The starting design is a 68-residue minibinder modelled against an antibiotic biosynthesis monooxygenase from Hyphomonadaceae. All structures and binding outcomes here come from computation, not experiment.

Target sequence: MSPFYLFAEISPKPEHFEEARDAVMSIVQQTRDEPGCERFDLFENEAEHRLYLFEEWRDQADLDAHYEKPYTAEVFSKYENWLLRAPAVSKMQKRA

Starting design: DSEEALAEAVANNPLVRMMLRIFQRIARRVRRAEKSKGKGSKPDARELLKKLIIYGRILLRFIALLQQ

A model of the two together, with the target as the first chain:
């Protein structure tokens, strides 16, 4: 019903950082074109080998549909062995 | 207890909950495809099983990473 926001922290292994970045880069435009995707912004801290996503979705159903997309599943499959830890995902409300 | 800790980690992790929800949805679709008794549904069932395997592996990997 109301929009919600996600903040994701992705921690690739240093030797896979560029590959992990390129994988999510490859789906940014497709994701932005999805129904209900209001924001899909990728950030990086190259020195710390960290990637961040700031996302805004219309509702949970649209986000679930995104996770079911073949291109999203492909990114997760690539990440299977590239990560130091599970992606940290926070659902947030906008306060200001 | 490690079993309780795992269940709590799953319940409290938005990404894992989302992956589990998707996995369960695909599993229900596989069951429906099996009930169709093969009325040209074999390609659909095969693709659904492929998705089920993919999401199952992703889910198990993320759970393993949470446990380390």
């Amino acid at each position: 019903m109301s929009p919600f926001y996600l903040f994701a922290e992705i921690s690739p292994k240093p030797e896979h950082f560029e590959e992990a970045r390129d994988a999510v880069m490859s789906i940014v435009q497709q994701t932005r074109d999805e129904p209900g995707c209001e924001r899909f912004d990728l950030f990086e801290n190259e020195a710390e080998h960290r990637l961040y996503l700031f996302e805004e979705w219309r509702d949970q159903a649209d986000l679930d549909a995104h996770y079911e997309k073949p291109y999203t599943a492909e990114v997760f499959s690539k990440y299977e062995n590239w990560l130091l830890r599970a992606p940290a995902v926070s659902k947030m409300q906008k306060r200001a | 207890d490690s079993e309780e800790a795992l269940a709590e980690a799953v319940a409290n992790n938005p990404l894992v909950r989302m992956m589990l929800r998707i996995f369960q949805r695909i599993a229900r679709r596989v069951r429906r495809a099996e009930k169709s008794k093969g009325k040209g549904s074999k390609p659909d069932a095969r693709e659904l099983l492929k998705k089920l395997i993919i999401y199952g592996r992703i889910l198990l990997r993320f759970i393993a990473l949470l446990q380390q």

The binder meets the target with its second and third helices. Binder Leu15, Met19, Ile58 and Phe62 gather around target Phe76, while Met18 and Ile22 lie against target Tyr67. Binder Arg21, Arg25 and Arg57 form salt bridges to the target's acidic Asp64, Glu68 and Glu80, and the end of helix 3 rests on the target loop around Ala86. Each trial mutates the working design, the best binder so far, and is compared with it.

## Trial 1: P14F, L15P, R61K

Binder Pro14 touches target Val89, Leu15 packs against Tyr67, Phe76, Pro87 and Val89, and Arg61 hydrogen-bonds to the Glu80 backbone. Predicted affinity is about the same after mutation, so the starting design stays. Phe14 reaches target Leu6 and Leu63, Pro15 loses both aromatic partners, and Lys61 hydrogen-bonds to Asn81. Gains and losses may cancel.

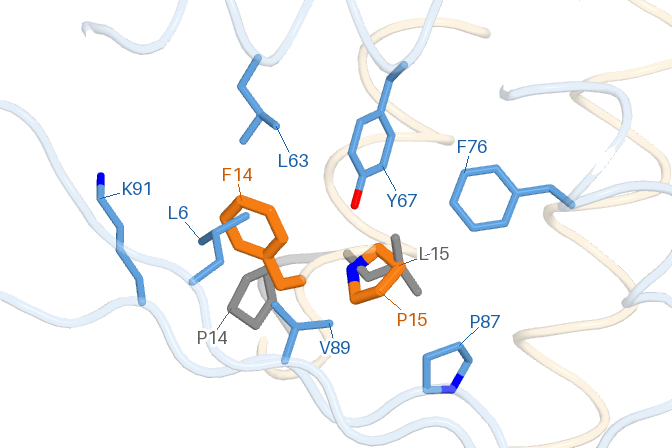
L15P and P14F near target Leu63, Tyr67, Phe76 and Val89, with old side chains gray, new ones orange and target residues blue. Only one of the repeated predictions is pictured each time, with dashes for its possible hydrogen bonds; the discussion ignores those that don't recur across predictions.

## Trial 2: M18F, Y55K, R61V

Binder Met18 lies on target Leu63 and Tyr67. In helix 3, Tyr55 touches Ala73 and hydrogen-bonds to the backbone of Tyr67 and Glu68, while Arg61 holds Glu80. The variant is far less likely to bind, by the model, and is dropped. It has no reliable placement on the target, so contacts cannot show which mutation is responsible.

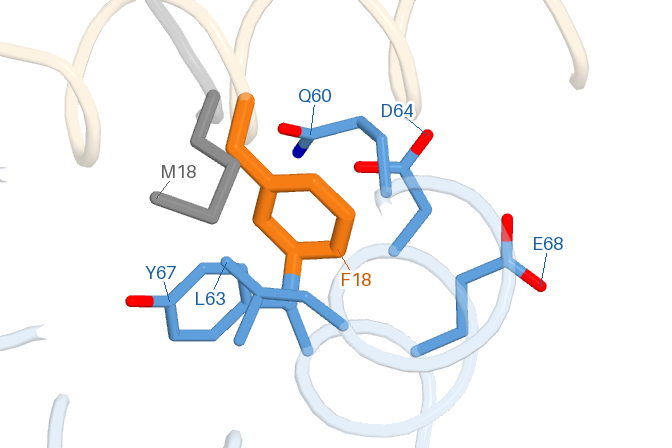
M18F beside target Leu63, Asp64 and Tyr67.

## Trial 3: P14E, L15F

Binder Pro14 and Leu15 both touch target Val89, and Leu15 also meets Tyr67, Phe76 and Pro87. The pair comes out ahead in the prediction and enters the working design. Glu14 keeps Val89 and adds a salt bridge to target Lys91, while Phe15 sits among Tyr67, Phe76 and Pro87. Both charge pairing and aromatic packing are plausible contributors.

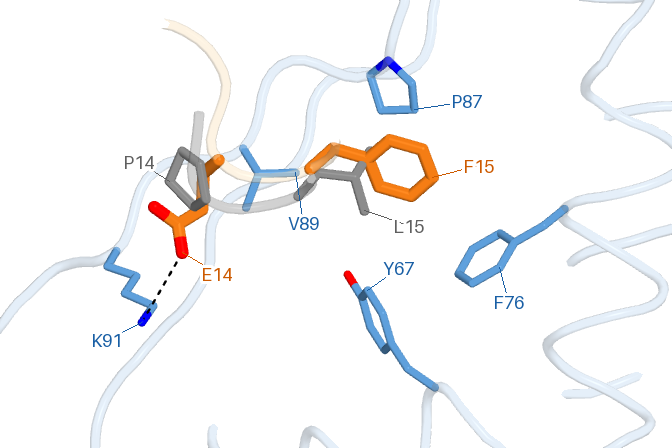
L15F and P14E with target Tyr67, Phe76, Pro87, Val89 and Lys91.

## Trial 4: I22Y, L66Q

Binder Ile22 rests on target Asp64, Tyr67 and Glu68, and Leu66 on Ala86. Predicted affinity is much lower, and neither mutation is kept. Tyr22 retains only Tyr67, Gln66 merely grazes Ala86, and binder Arg29 loses a salt bridge to Glu68. A bulky ring at one site and a polar amide at the other may both disturb close aliphatic packing.

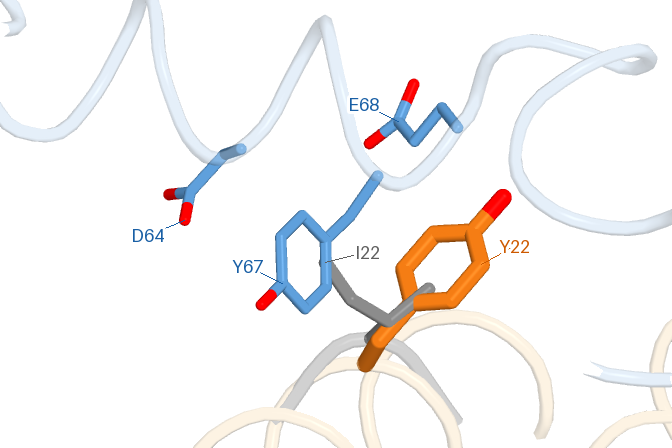
I22Y next to target Asp64, Tyr67 and Glu68.

## Trial 5: E14D, M18E, R57L

Binder Glu14 pairs with target Lys91, Met18 covers Leu63, Tyr67 and Val89, and Arg57 bonds to Ser77 and Glu80. This combination falls far behind in the prediction and is discarded. Asp14 loses Lys91, and Leu57 hardly reaches Glu80. Glu18 picks up Lys91 and Gln60 but brings its negative charge close to target Asp64. That repulsion and the lost salt bridges probably outweigh the new bonds.

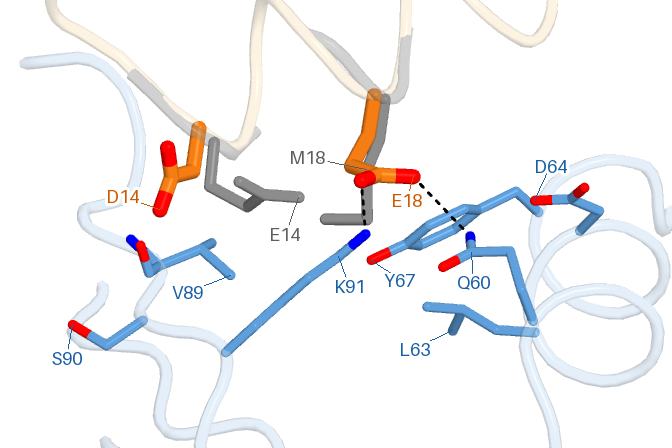
M18E and E14D near target Gln60, Asp64, Tyr67 and Lys91.

## Trial 6: F15Y, R21A, F62Y

Binder Phe15 contacts target Tyr67, Phe76 and Pro87, Arg21 forms a salt bridge with Asp64, and Phe62 spans Tyr79, Glu80, Leu83, Ala86 and Pro87. By the model, binding becomes much less likely, and the working design stands. No dependable bound arrangement emerges. Hydroxyls in greasy surroundings and a deleted salt bridge are possible causes, but there are no contacts to confirm either.

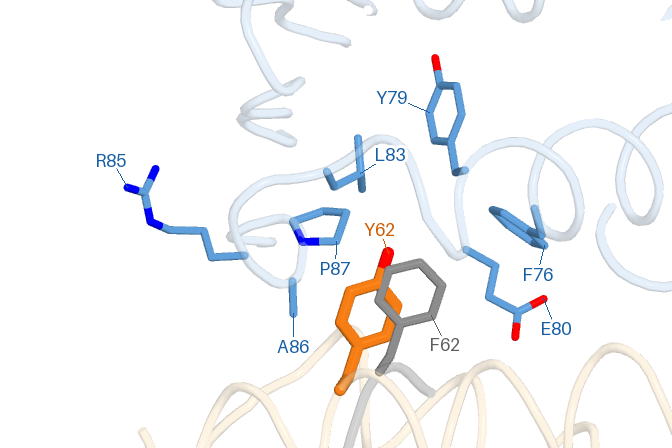
F62Y beside target Tyr79, Leu83, Ala86 and Pro87.

## Trial 7: Y55V

Binder Tyr55 hydrogen-bonds to the backbone of target Tyr67 and leans on Ala73. With valine there, predicted affinity is lower, so tyrosine stays. Val55 makes no lasting contact with the target, which suggests that this short, nonpolar side chain cannot reach across the gap.

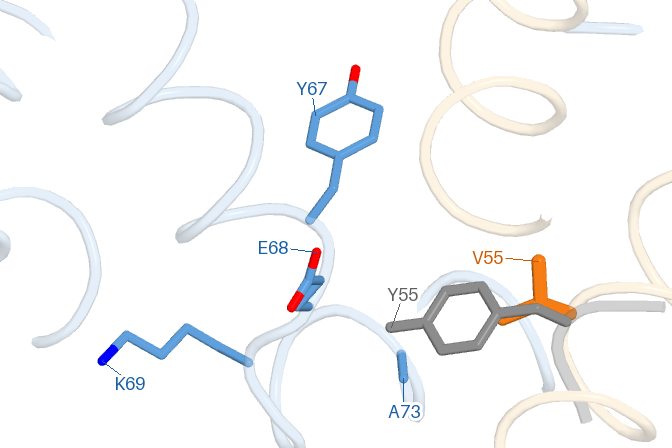
Y55V near target Tyr67, Glu68 and Ala73.

## Trial 8: I22L, I58L

Binder Ile22 touches target Asp64, Tyr67 and Glu68, and Ile58 touches Phe76 and Glu80. The variant comes out roughly level in the prediction and is not adopted. Leu22 gives up Asp64, while Leu58 adds Ser77. Leucine has the size and greasiness of isoleucine, which probably explains why the pair is tolerated.

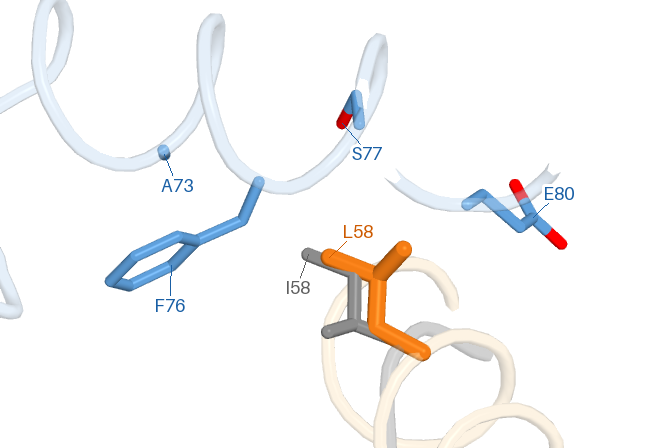
I58L with target Phe76, Ser77 and Glu80.

## Trial 9: E14D

Binder Glu14 lies against target Val89 and forms a salt bridge with Lys91. The shorter acid leaves the design less likely to bind, by the model, and glutamate is retained. Asp14 touches only Val89, and neighbouring binder Phe15 loses target Tyr67. Since the charge is unchanged, reach seems to matter: aspartate is one methylene shorter and misses the lysine.

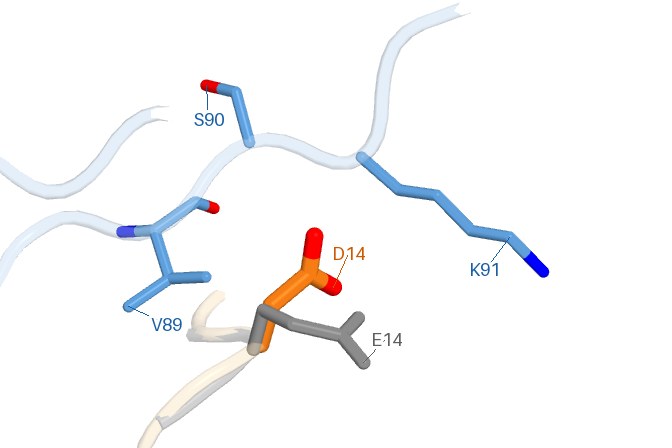
E14D beside target Val89, Ser90 and Lys91.

## Trial 10: M19H, R21N

Binder Met19 packs against target Tyr67 and Phe76, while Arg21 touches Gln60 and pairs with Asp64. Predicted affinity drops sharply, and both mutations are set aside. His19 still meets both rings, but Asn21 has no stable partner. The lost salt bridge is a likely cost, although a polar imidazole against the aromatic patch may also contribute.

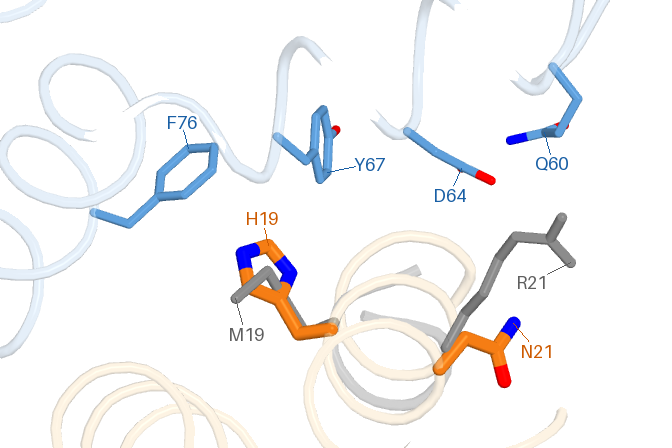
M19H and R21N with target Gln60, Asp64, Tyr67 and Phe76.

## Trial 11: M18Q, Y55H, R61N

Binder Met18 contacts target Leu63, Tyr67 and Val89, and Tyr55 contacts Ala73 and the Tyr67 backbone. Arg61 bonds to the Glu80 backbone but sits near the target's positively charged Lys13. The triple mutant is more likely to bind, by the model, and becomes the working design.

Gln18 keeps Tyr67 and hydrogen-bonds to target Gln60, without the charge that Glu18 placed near Asp64. Asn61 still touches Glu80 and removes the like-charge pairing with Lys13. Either could help, perhaps offsetting His55, which only brushes the target, but no mutation is isolated.

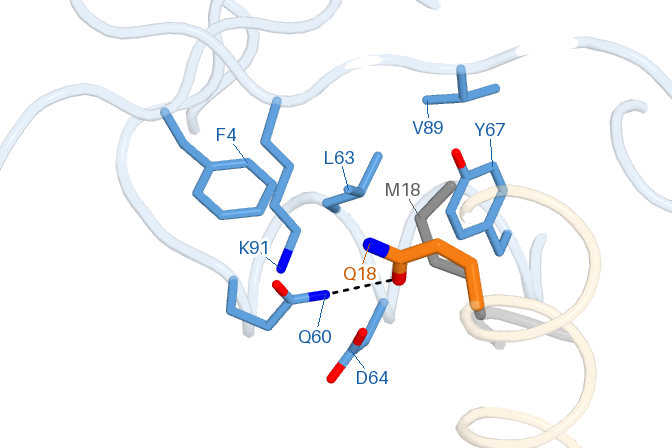
M18Q among target Gln60, Leu63, Asp64 and Tyr67.

## Trial 12: V16L, F62M

Binder Val16 has no regular target contact, and Phe62 sits on target Leu83, Ala86 and Pro87. Predicted affinity is essentially unchanged, so the working design stays. Leu16 remains off the interface and Met62 keeps the same partners, suggesting that this loop does not require an aromatic ring.

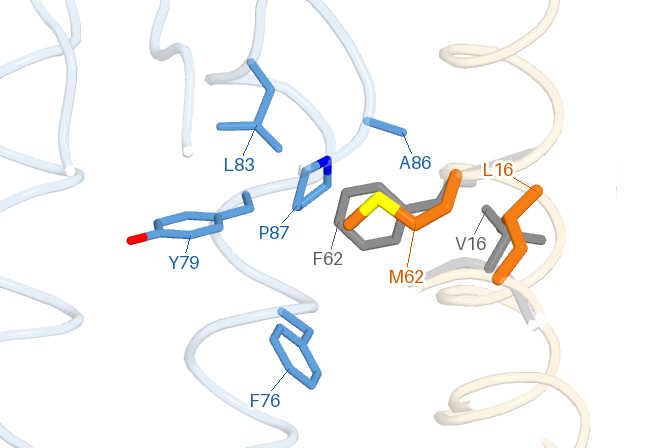
F62M beside target Leu83, Ala86 and Pro87.

## Trial 13: E14I, F15W, R29Y

Binder Glu14 now rests on target Val89 and Lys91, Phe15 on Phe76, Pro87 and Val89, and Arg29 pairs with Glu68. The variant comes out behind in the prediction and is not kept. Ile14 trades Lys91 for Ser90, Trp15 adds Tyr67, and Tyr29 replaces the salt bridge with a hydrogen bond. Removing charges that complement the target may cost more than the larger ring returns.

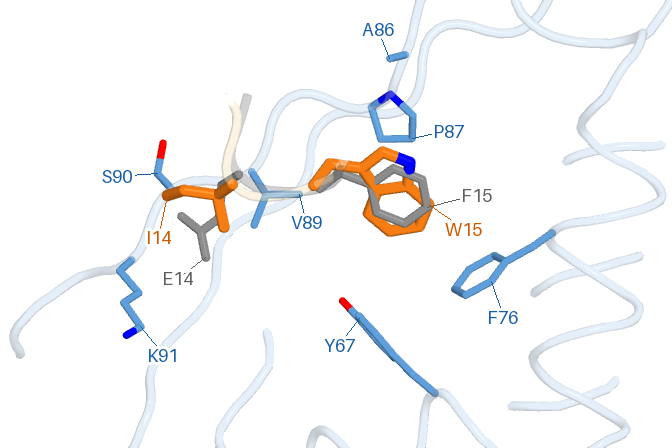
F15W and E14I near target Tyr67, Phe76, Val89 and Lys91.

## Trial 14: I22E, I26M

Binder Ile22 lies across target Asp64, Tyr67 and Glu68, and Ile26 just skims Glu68. By the model, the mutant is less likely to bind, and both isoleucines stay. Glu22 loses Asp64 and Tyr67 and sits close to Glu68, while Met26 makes no consistent contact. Repulsion between the glutamates, along with lost packing, is the likeliest explanation.

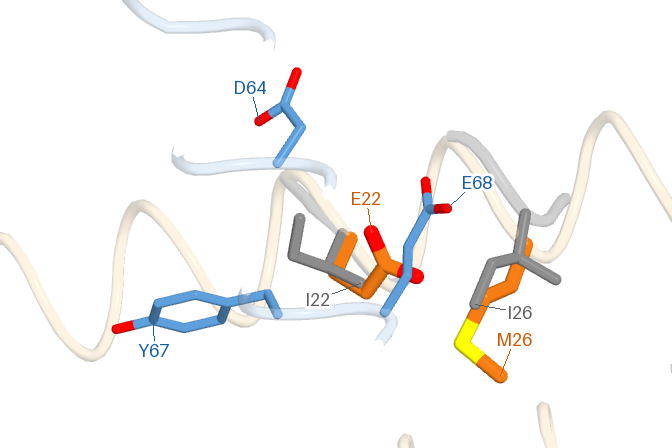
I22E and I26M with target Asp64, Tyr67 and Glu68.

## Trial 15: F62L

Binder Phe62 contacts target Leu83, Ala86 and Pro87. Leucine gives a higher predicted affinity and is carried into the working design. Leu62 touches only Ala86, so its own contacts do not explain the gain. Binder Phe15 regains target Tyr67, however, hinting that a compact side chain at 62 lets the nearby packing settle.

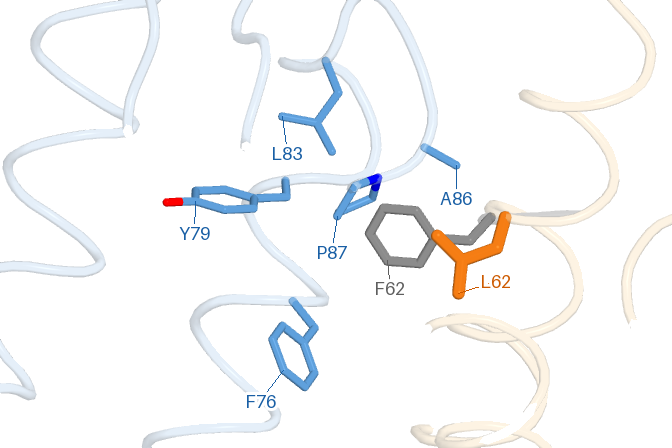
F62L near target Leu83, Ala86 and Pro87.

## Trial 16: I58D

Binder Ile58 packs against target Ala73 and Phe76. The aspartate variant finishes far behind in the prediction and is dropped. Asp58 hydrogen-bonds to Ser77 but loses both nonpolar partners, and binder Glu14 and Phe15 lose their links to Lys91 and Tyr67. A charge beside this hydrophobic patch seems to loosen the wider interface.

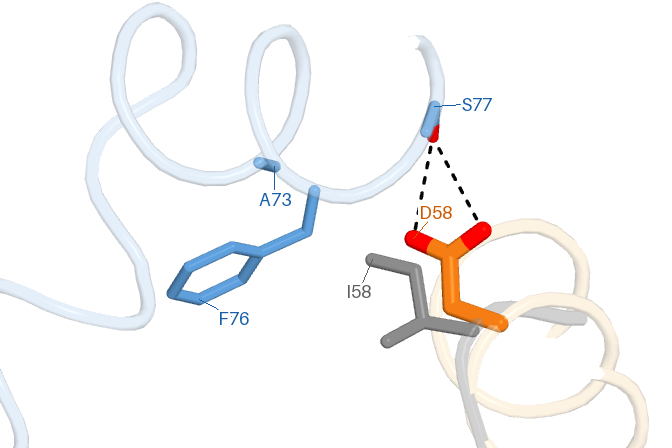
I58D beside target Ala73, Phe76 and Ser77.

## Trial 17: L6I

Binder Leu6, in helix 1, has no persistent contact with the target. The mutant is about as likely to bind, by the model, and leucine stays. Ile6 is likewise off the interface, so little effect is expected from this conservative swap.

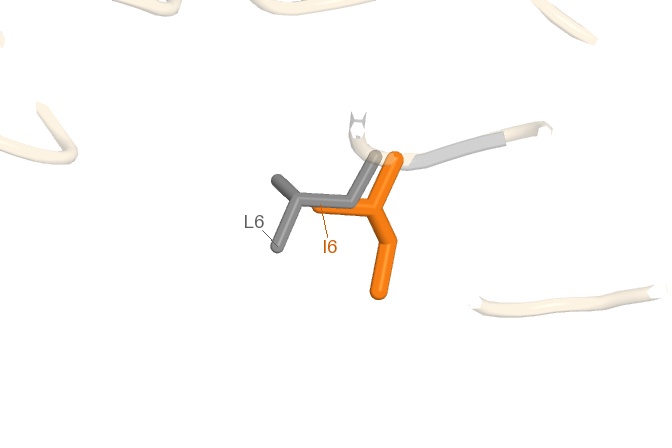
L6I, with no target residue close enough to be drawn.

## The final design

The best design overall comes from trial 15 and carries P14E, L15F, M18Q, Y55H, R61N and F62L. It comes out far ahead of the starting design in the prediction, and its interface is modelled with confidence.

Final design: DSEEALAEAVANNEFVRQMLRIFQRIARRVRRAEKSKGKGSKPDARELLKKLIIHGRILLNLIALLQQ

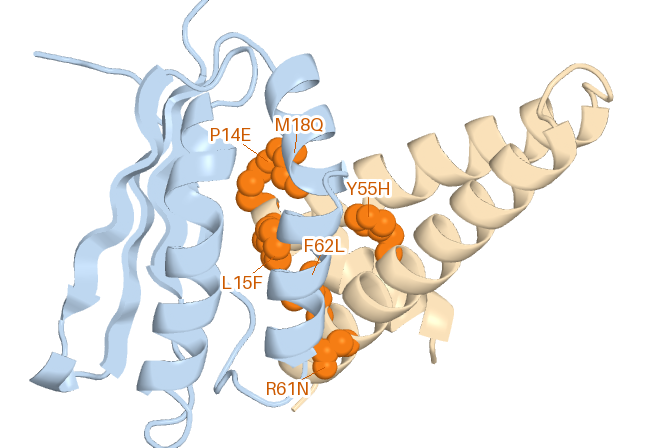
The final complex, with the target pale blue, the binder pale orange and side chains that differ from the start as orange spheres.

## What the target wants

The predictions favor a hydrophobic centre over target Tyr67 and Phe76, supplied by binder Phe15, Met19, Ile22 and Ile58. Leucine appears tolerable at 22 and 58. Against the target loop around Ala86, leucine is preferred to phenylalanine at binder position 62, with Leu65 and Leu66 alongside.

Around that centre, they favor long, complementary charges: binder Glu14 for target Lys91, Arg21 and Arg25 for Asp64, Arg25 and Arg29 for Glu68, and Arg57 for Glu80. Neutral amides fit at 18 and 61, although their support comes only from a combined change.

The clearest things to avoid, each tested alone, are aspartate at binder position 58 or 14 and valine at 55. Combined mutations also argue, less directly, against acids at 18 or 22 near the target's acidic helix, against tyrosine at 15, 22 or 62, and against removing the arginines at 21, 29 and 57.